Redesigning a minibinder against a PEBP-like protein, one mutant at a time

The target is a PEBP-like protein from Gloeophyllaceae, and the binder is an 88-residue minibinder.

Target sequence: MAQPAVVKDQGRTIDGHRVLVRPGMDYEDLPGSTTIYILVCPYRDIPGLPLVFTPRDLHWMLLWGPVREEGSYYRIIQATREWDPRASSTIASTAVYLDFLTNPGPRTLSLTKNTEENGTFIPLSSLDRQGRQALEHIAMIHPIRVPDGSWNCQDFIKEILAEAVRQGLFDPEVVDKALQKADQGLSRSDRKTG
Starting binder sequence: MKRLEEAVRLVASGAIYDYQDRVQLLMGLKHFGKIVDDFLDNGELSDEEKKKLIKSLTAIKEILDEYDSDVADKIKDIIDEIIEKLKQ

All structures, contacts and binding outcomes described here were computed from predicted models and interface scores; none has been measured.

The first mutant carried two substitutions in the starting design, which served as the first reference: Q20M and S69N. Gln20, on the binder's second helix, lay against target Cys41 and its side chain hydrogen-bonded to the backbone of target His59. Ser69, in a loop, had no lasting contact with the target. The double mutant was predicted to bind more tightly than the starting design and became the new reference. Met20 lay against target Phe53, Leu58 and His59, while Asn69 still touched nothing consistently. A likely reason is that methionine's flexible, apolar side chain suited this largely hydrophobic patch better than an amide, although the two substitutions were not tested apart.

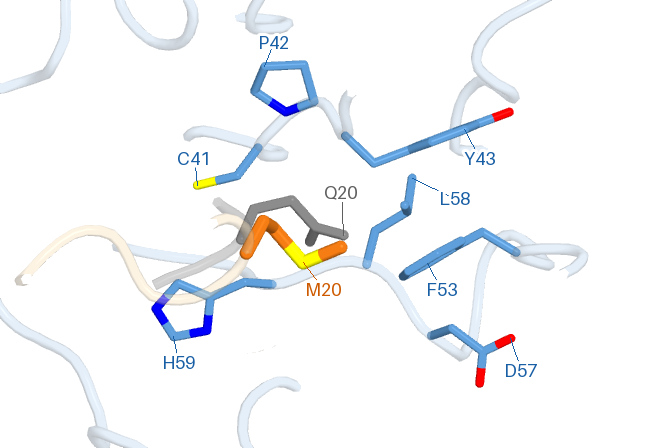
Q20M near target residues Cys41, Pro42, Tyr43, Phe53, Asp57, Leu58 and His59, with the old side chain in gray, the new one in orange and the target in blue. In every panel, a dashed line is a polar contact in that particular model; the text goes by what most predictions agree on, which may be fewer bonds.

The next mutant combined Q24W and I63Q. Binder Gln24, on helix 2, rested against target Tyr43, Arg44 and Phe53, and its side chain hydrogen-bonded to the backbone of Arg44. Ile63, on helix 3, covered target Arg44 and Ile46. This mutant scored far below the reference, which stayed in place. Trp24 kept the old contacts and added target Ile46, Leu49 and Leu51, and Gln63 still reached the same two residues as isoleucine had. What disappeared was the salt bridge between binder Glu66 and target Arg44. That loss may have contributed, but the contacts do not fully explain so large a drop, and the two substitutions cannot be separated.

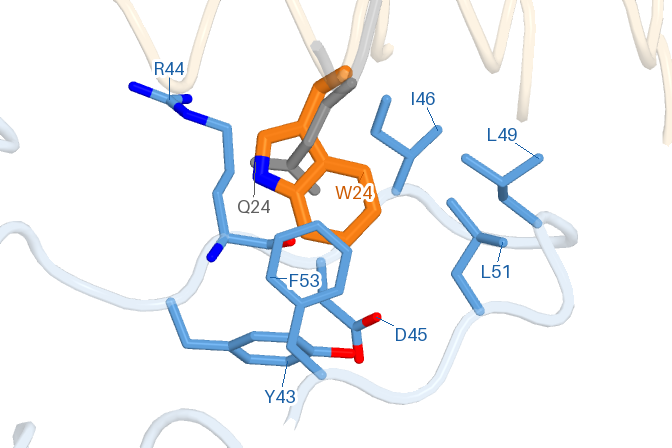
Q24W beside target residues Tyr43, Arg44, Asp45, Ile46, Leu49, Leu51 and Phe53.

D21L and Q24E were then introduced together. Asp21, one turn before Gln24 on helix 2, formed a salt bridge with target Arg44, the same residue whose backbone Gln24 held by a hydrogen bond. Binding was predicted to be far weaker, and the reference was kept. The model offered no trustworthy pose for this mutant, so its new contacts cannot be read. Leucine cannot replace aspartate's charge opposite an arginine, which is a plausible part of the problem, but the share owed to Q24E is unknown.

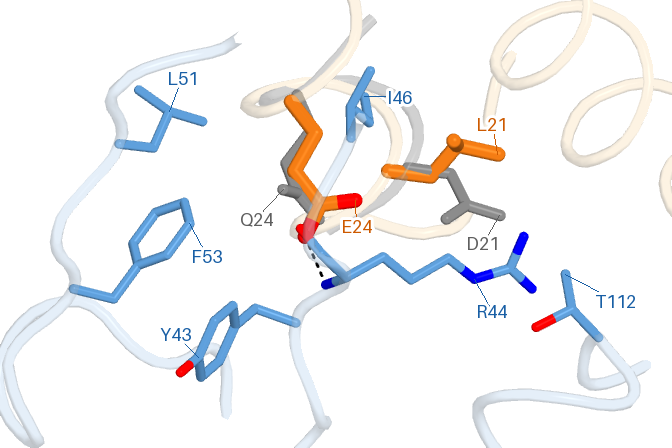
D21L and Q24E with target residues Tyr43, Arg44, Ile46, Leu51, Phe53 and Thr112.

Another pair, K55E and D68P, altered the far end of the binder. Lys55, on helix 3, lay against target Pro47; Asp68, in a loop, had no stable target contact. The mutant ranked level with the reference, so the substitutions were not carried forward. Glu55 made only a marginal contact with Pro47, and Pro68 made none. The simplest inference is that neither position contributes much through its side chain, though two small opposing effects could also cancel.

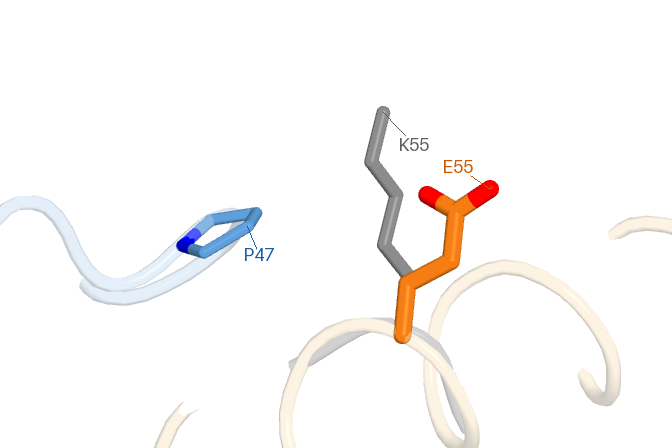
K55E close to target residue Pro47.

The following mutant paired Y17A with H31F. Tyr17, in the loop before helix 2, touched target Thr112, and His31, on helix 2, lay against target Leu49 and Pro50. The predicted binding was essentially unchanged, and the reference stayed as it was. Ala17 lost its target contact, while Phe31 kept Leu49 and Pro50 and added Ile91. A hydrogen bond from binder Arg22 to the backbone of target Arg81 also vanished. Phenylalanine probably worked at 31 because it is another flat aromatic ring facing apolar residues; whether it offset a cost at 17 is unresolved.

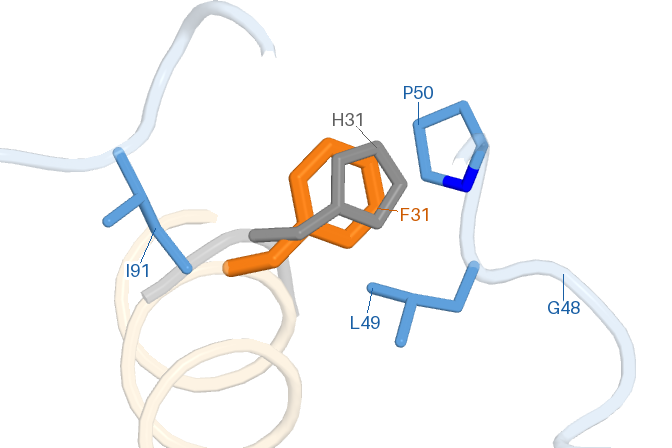
H31F alongside target residues Gly48, Leu49, Pro50 and Ile91.

Y19T and G28L came next, both on helix 2. Tyr19 spread over target His59, Thr80, Arg81 and Leu101, whereas Gly28 only grazed target Leu49. This mutant was predicted to bind more weakly than the reference, which was retained. Thr19 reached only His59. Leu28 gained contact with target Ile46 and Leu49, but neighboring Phe32 lost its contacts with Ile46 and Gly48. Threonine is much smaller than tyrosine, so lost coverage at 19 is one likely cause; disturbance of Phe32 by the added leucine is another, and the pair does not tell them apart.

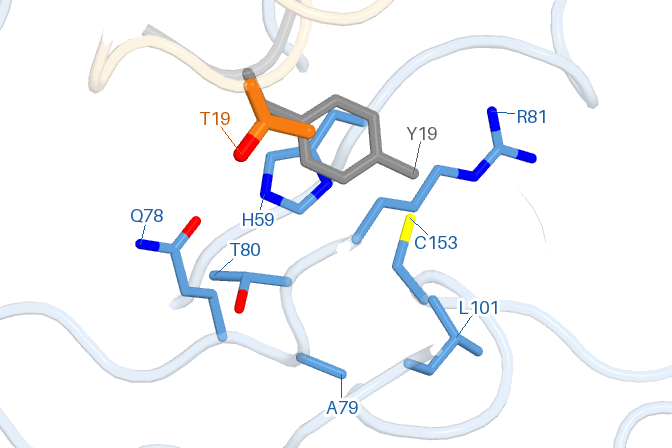
Y19T near target residues His59, Gln78, Ala79, Thr80, Arg81, Leu101 and Cys153.

A single substitution, Y19E, returned to the same position. The reference tyrosine still covered target His59, Thr80, Arg81 and Leu101. The mutant scored about the same as the reference and did not replace it. Glu19 kept His59 and Thr80, gave up Leu101, and formed a salt bridge with Arg81 as well as a hydrogen bond to its backbone. The negative charge facing an arginine probably made up for the lost aromatic surface.

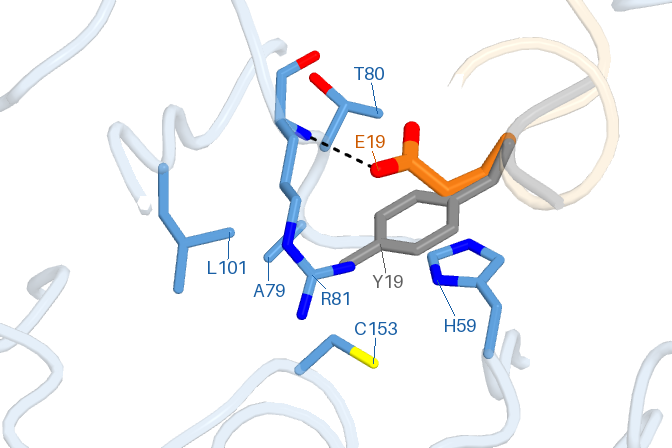
Y19E facing target residues His59, Ala79, Thr80, Arg81, Leu101 and Cys153.

V23Y was also made alone. Val23, on helix 2, was close to target Arg81 but made little contact with it. The substitution was predicted to boost binding, and the mutant became the new reference, now carrying Q20M, S69N and V23Y. Tyr23 lay across target Leu51, Phe53 and Arg81. A larger aromatic side chain could cover apolar surface that valine left exposed, which is the likely source of the gain.

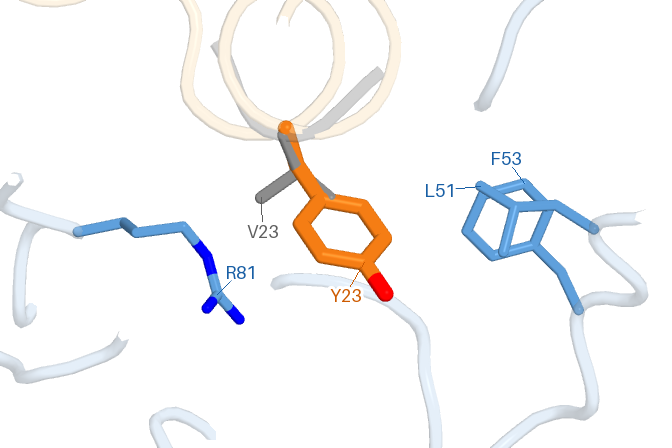
V23Y with target residues Leu51, Phe53 and Arg81.

The same position was then tested with Y23T, starting from the new reference, in which Tyr23 touched target Leu51, Phe53 and Arg81. The mutant ranked below the reference, which was kept. Thr23 hydrogen-bonded to Arg81 but no longer touched Leu51 or Phe53, and binder Ile60 lost its contact with target Ile46. The polar bond apparently did not repay the lost hydrophobic cover, in keeping with the earlier advantage of tyrosine over valine.

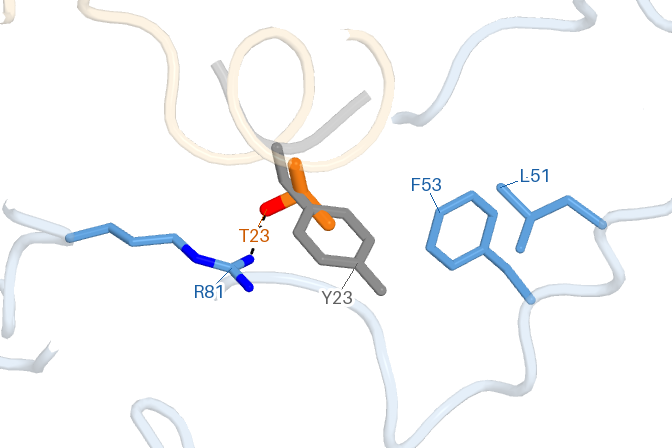
Y23T near target residues Leu51, Phe53 and Arg81.

Q24Y and S56Y were combined in the next mutant. Gln24 kept its contacts with target Tyr43, Arg44 and Phe53 and its hydrogen bond to the Arg44 backbone. Ser56, on helix 3, used its side chain to hydrogen-bond to the backbone of target Pro47. The mutant scored far below the reference and was set aside. No dependable pose emerged, so there are no new contacts to interpret. Two bulky rings in place of smaller polar side chains may have crowded the interface, but this is a tentative reading, and either substitution could be responsible.

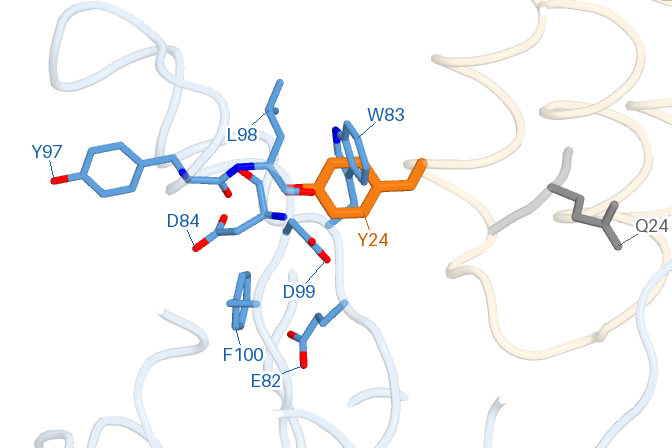
Q24Y, with the mutant laid onto the earlier design's pose, and target residues Glu82, Trp83, Asp84, Tyr97, Leu98, Asp99 and Phe100.

D21L was tried again, this time with A15S. Asp21 held its salt bridge with target Arg44, and Ala15, in a loop, had no steady target contact. Predicted binding fell sharply, and the reference remained. The model again gave no reliable pose. Since D21L had now accompanied two large losses with different partners, removing the charge opposite Arg44 is the leading suspect, though D21L was never tested alone.

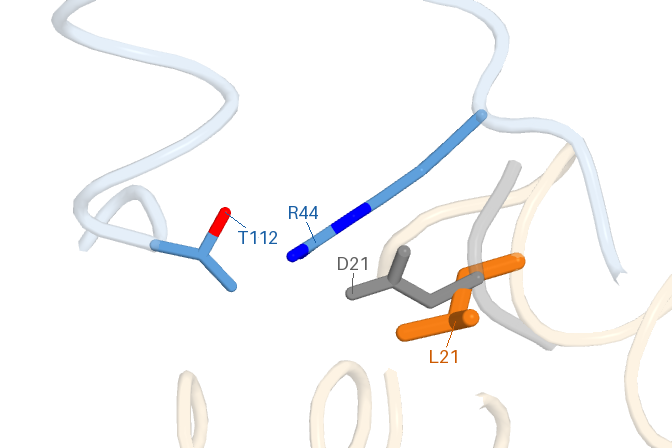
D21L beside target residues Arg44 and Thr112.

The next mutant joined M20Y and A59D. Met20 was in contact with target Pro42, Tyr43, Phe53, Leu58 and His59, and Ala59, on helix 3, lay against target Ile46. The pair was predicted to diminish binding severely, leaving the reference unchanged. The binder shifted on the target, and neither Tyr20 nor Asp59 kept a steady contact. Contacts from Tyr19 to Thr80, Phe32 to Ile46 and Lys55 to Pro47 were lost as well. Placing a charged aspartate against apolar Ile46 is a plausible cause, but tyrosine at 20 may share the blame.

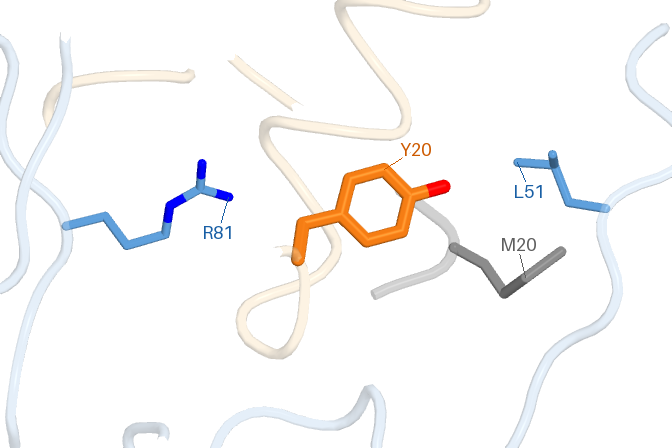
M20Y, with the old binder laid onto the new pose, and target residues Leu51 and Arg81.

I63K was a lone substitution on helix 3, where Ile63 covered target Arg44 and Ile46. It ranked far below the reference, which stayed in place. No reliable pose was found, so the fate of the contacts is unknown. Lysine would bring a positive charge toward Arg44, also positive, and would replace an apolar partner of Ile46; both are likely to be unfavorable.

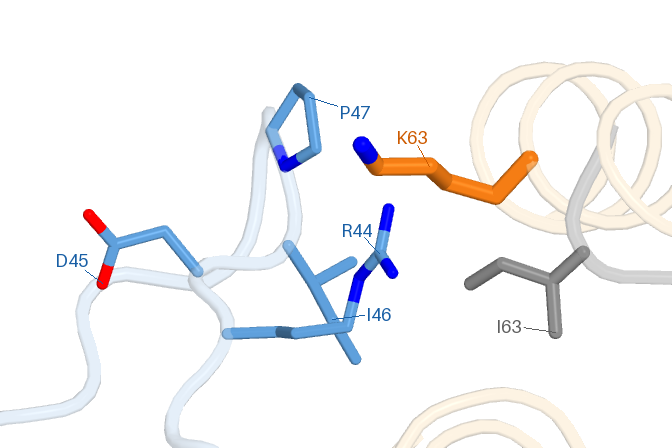
I63K near target residues Arg44, Asp45, Ile46 and Pro47.

H31Q, another single substitution, replaced the histidine that lay against target Leu49 and Pro50. The mutant was predicted to bind more weakly, and the reference was kept. Gln31 hydrogen-bonded to the backbone of target Gly48 and still touched Leu49, but it lost Pro50. Elsewhere, Tyr23, Leu26 and Lys30 gained contacts with target Leu98, Tyr97 and Ile91, while Ile60 lost Ile46. The loss of an aromatic ring from this apolar spot probably outweighed the new hydrogen bond.

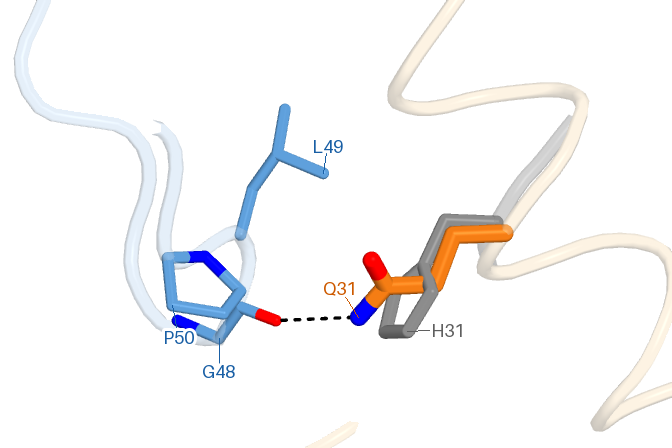
H31Q with target residues Gly48, Leu49 and Pro50.

Y19E reappeared together with L26I. In the current reference, Tyr19 touched target His59, Thr80, Arg81 and Cys153 and hydrogen-bonded to Arg81; Leu26, also on helix 2, had no lasting contact. The mutant came out level with the reference and was not adopted. Glu19 kept His59 and Thr80 and hydrogen-bonded to the backbone of Arg81, and Ile26 met target Trp83 and Tyr97. Glu66 lost a hydrogen bond to the backbone of target Lys113. As before, a polar link to Arg81 seems able to stand in for the tyrosine ring.

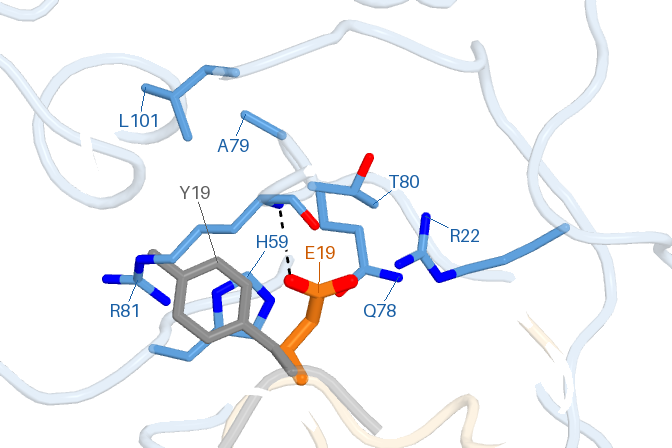
Y19E beside target residues Arg22, His59, Gln78, Ala79, Thr80, Arg81 and Leu101.

F32R changed a single residue on helix 2, where Phe32 lay against target Ile46, Gly48 and Leu49. This mutant scored far below the reference, which was retained. Arg32 touched only Gly48 and hydrogen-bonded to its backbone, and His31 lost its contact with Leu49. A charged side chain is a poor replacement for an aromatic ring against Ile46 and Leu49, and the hydrogen bond evidently did not compensate.

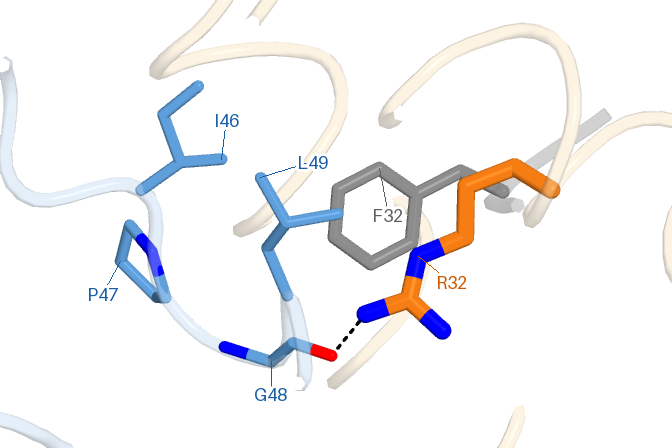
F32R near target residues Ile46, Pro47, Gly48 and Leu49.

D18T altered the loop leading into helix 2. Asp18 lay against target Thr112 and hydrogen-bonded to target Thr115. The mutant was predicted to bind more weakly than the reference, so aspartate stayed. Thr18 made only slight contact with Thr112 and Thr115, and Glu66 lost its contact with target Lys113. Threonine lacks aspartate's charged, strongly hydrogen-bonding group, which probably explains the weaker hold.

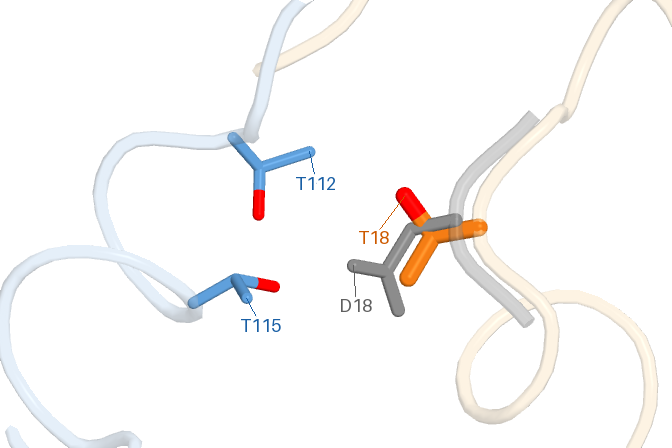
D18T facing target residues Thr112 and Thr115.

The best design overall was therefore the starting binder with Q20M, S69N and V23Y, and it was predicted to bind far more tightly than the starting design.

Final binder sequence: MKRLEEAVRLVASGAIYDYMDRYQLLMGLKHFGKIVDDFLDNGELSDEEKKKLIKSLTAIKEILDEYDNDVADKIKDIIDEIIEKLKQ

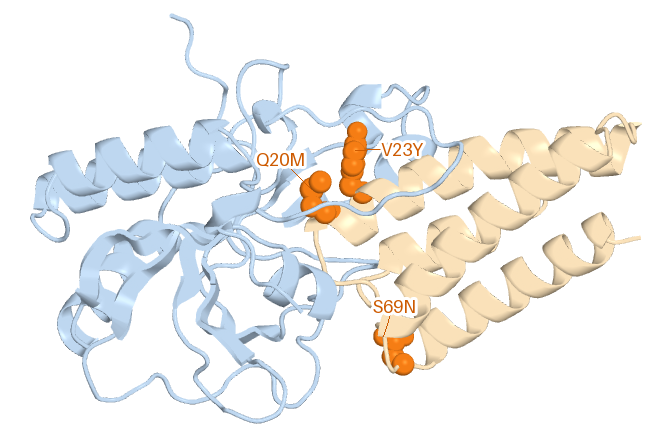
The whole final complex, with the target in pale blue, the binder in pale orange and the side chains that differ from the start as orange spheres.

For this target, the predictions favor a binder whose second helix presents an apolar face framed by well-placed charges. Position 23 gave the clearest lesson: tyrosine, covering target Leu51, Phe53 and Arg81, outranked both valine and threonine. Position 32 needs an aromatic side chain against target Ile46, Gly48 and Leu49, not arginine. Position 31 favors an aromatic ring over glutamine beside Leu49 and Pro50; histidine served well, and phenylalanine was tolerated alongside Y17A. Methionine is a good choice at 20, near Phe53, Leu58 and His59, although its benefit was seen only together with S69N.

Target Arg44 is best met with negative charge. Asp21 and Glu66 both pair with it in the final model, and each mutant lacking Asp21 fared far worse, though always with a second substitution present. Ile63 should stay apolar beside Arg44 and Ile46; lysine there was strongly disfavored on its own. Gln24 is best left alone, since tryptophan, glutamate and tyrosine all appeared in much weaker mutants, but never in isolation. Asp18 is preferred over threonine near Thr112 and Thr115.

There is more freedom at position 19, where tyrosine and glutamate scored alike beside Arg81, while threonine, tested only with G28L, accompanied a loss. Position 55 also looks permissive. The main things to avoid are charge against the Ile46 and Leu49 surface, positive charge toward Arg44, and trading broad hydrophobic cover for a single hydrogen bond.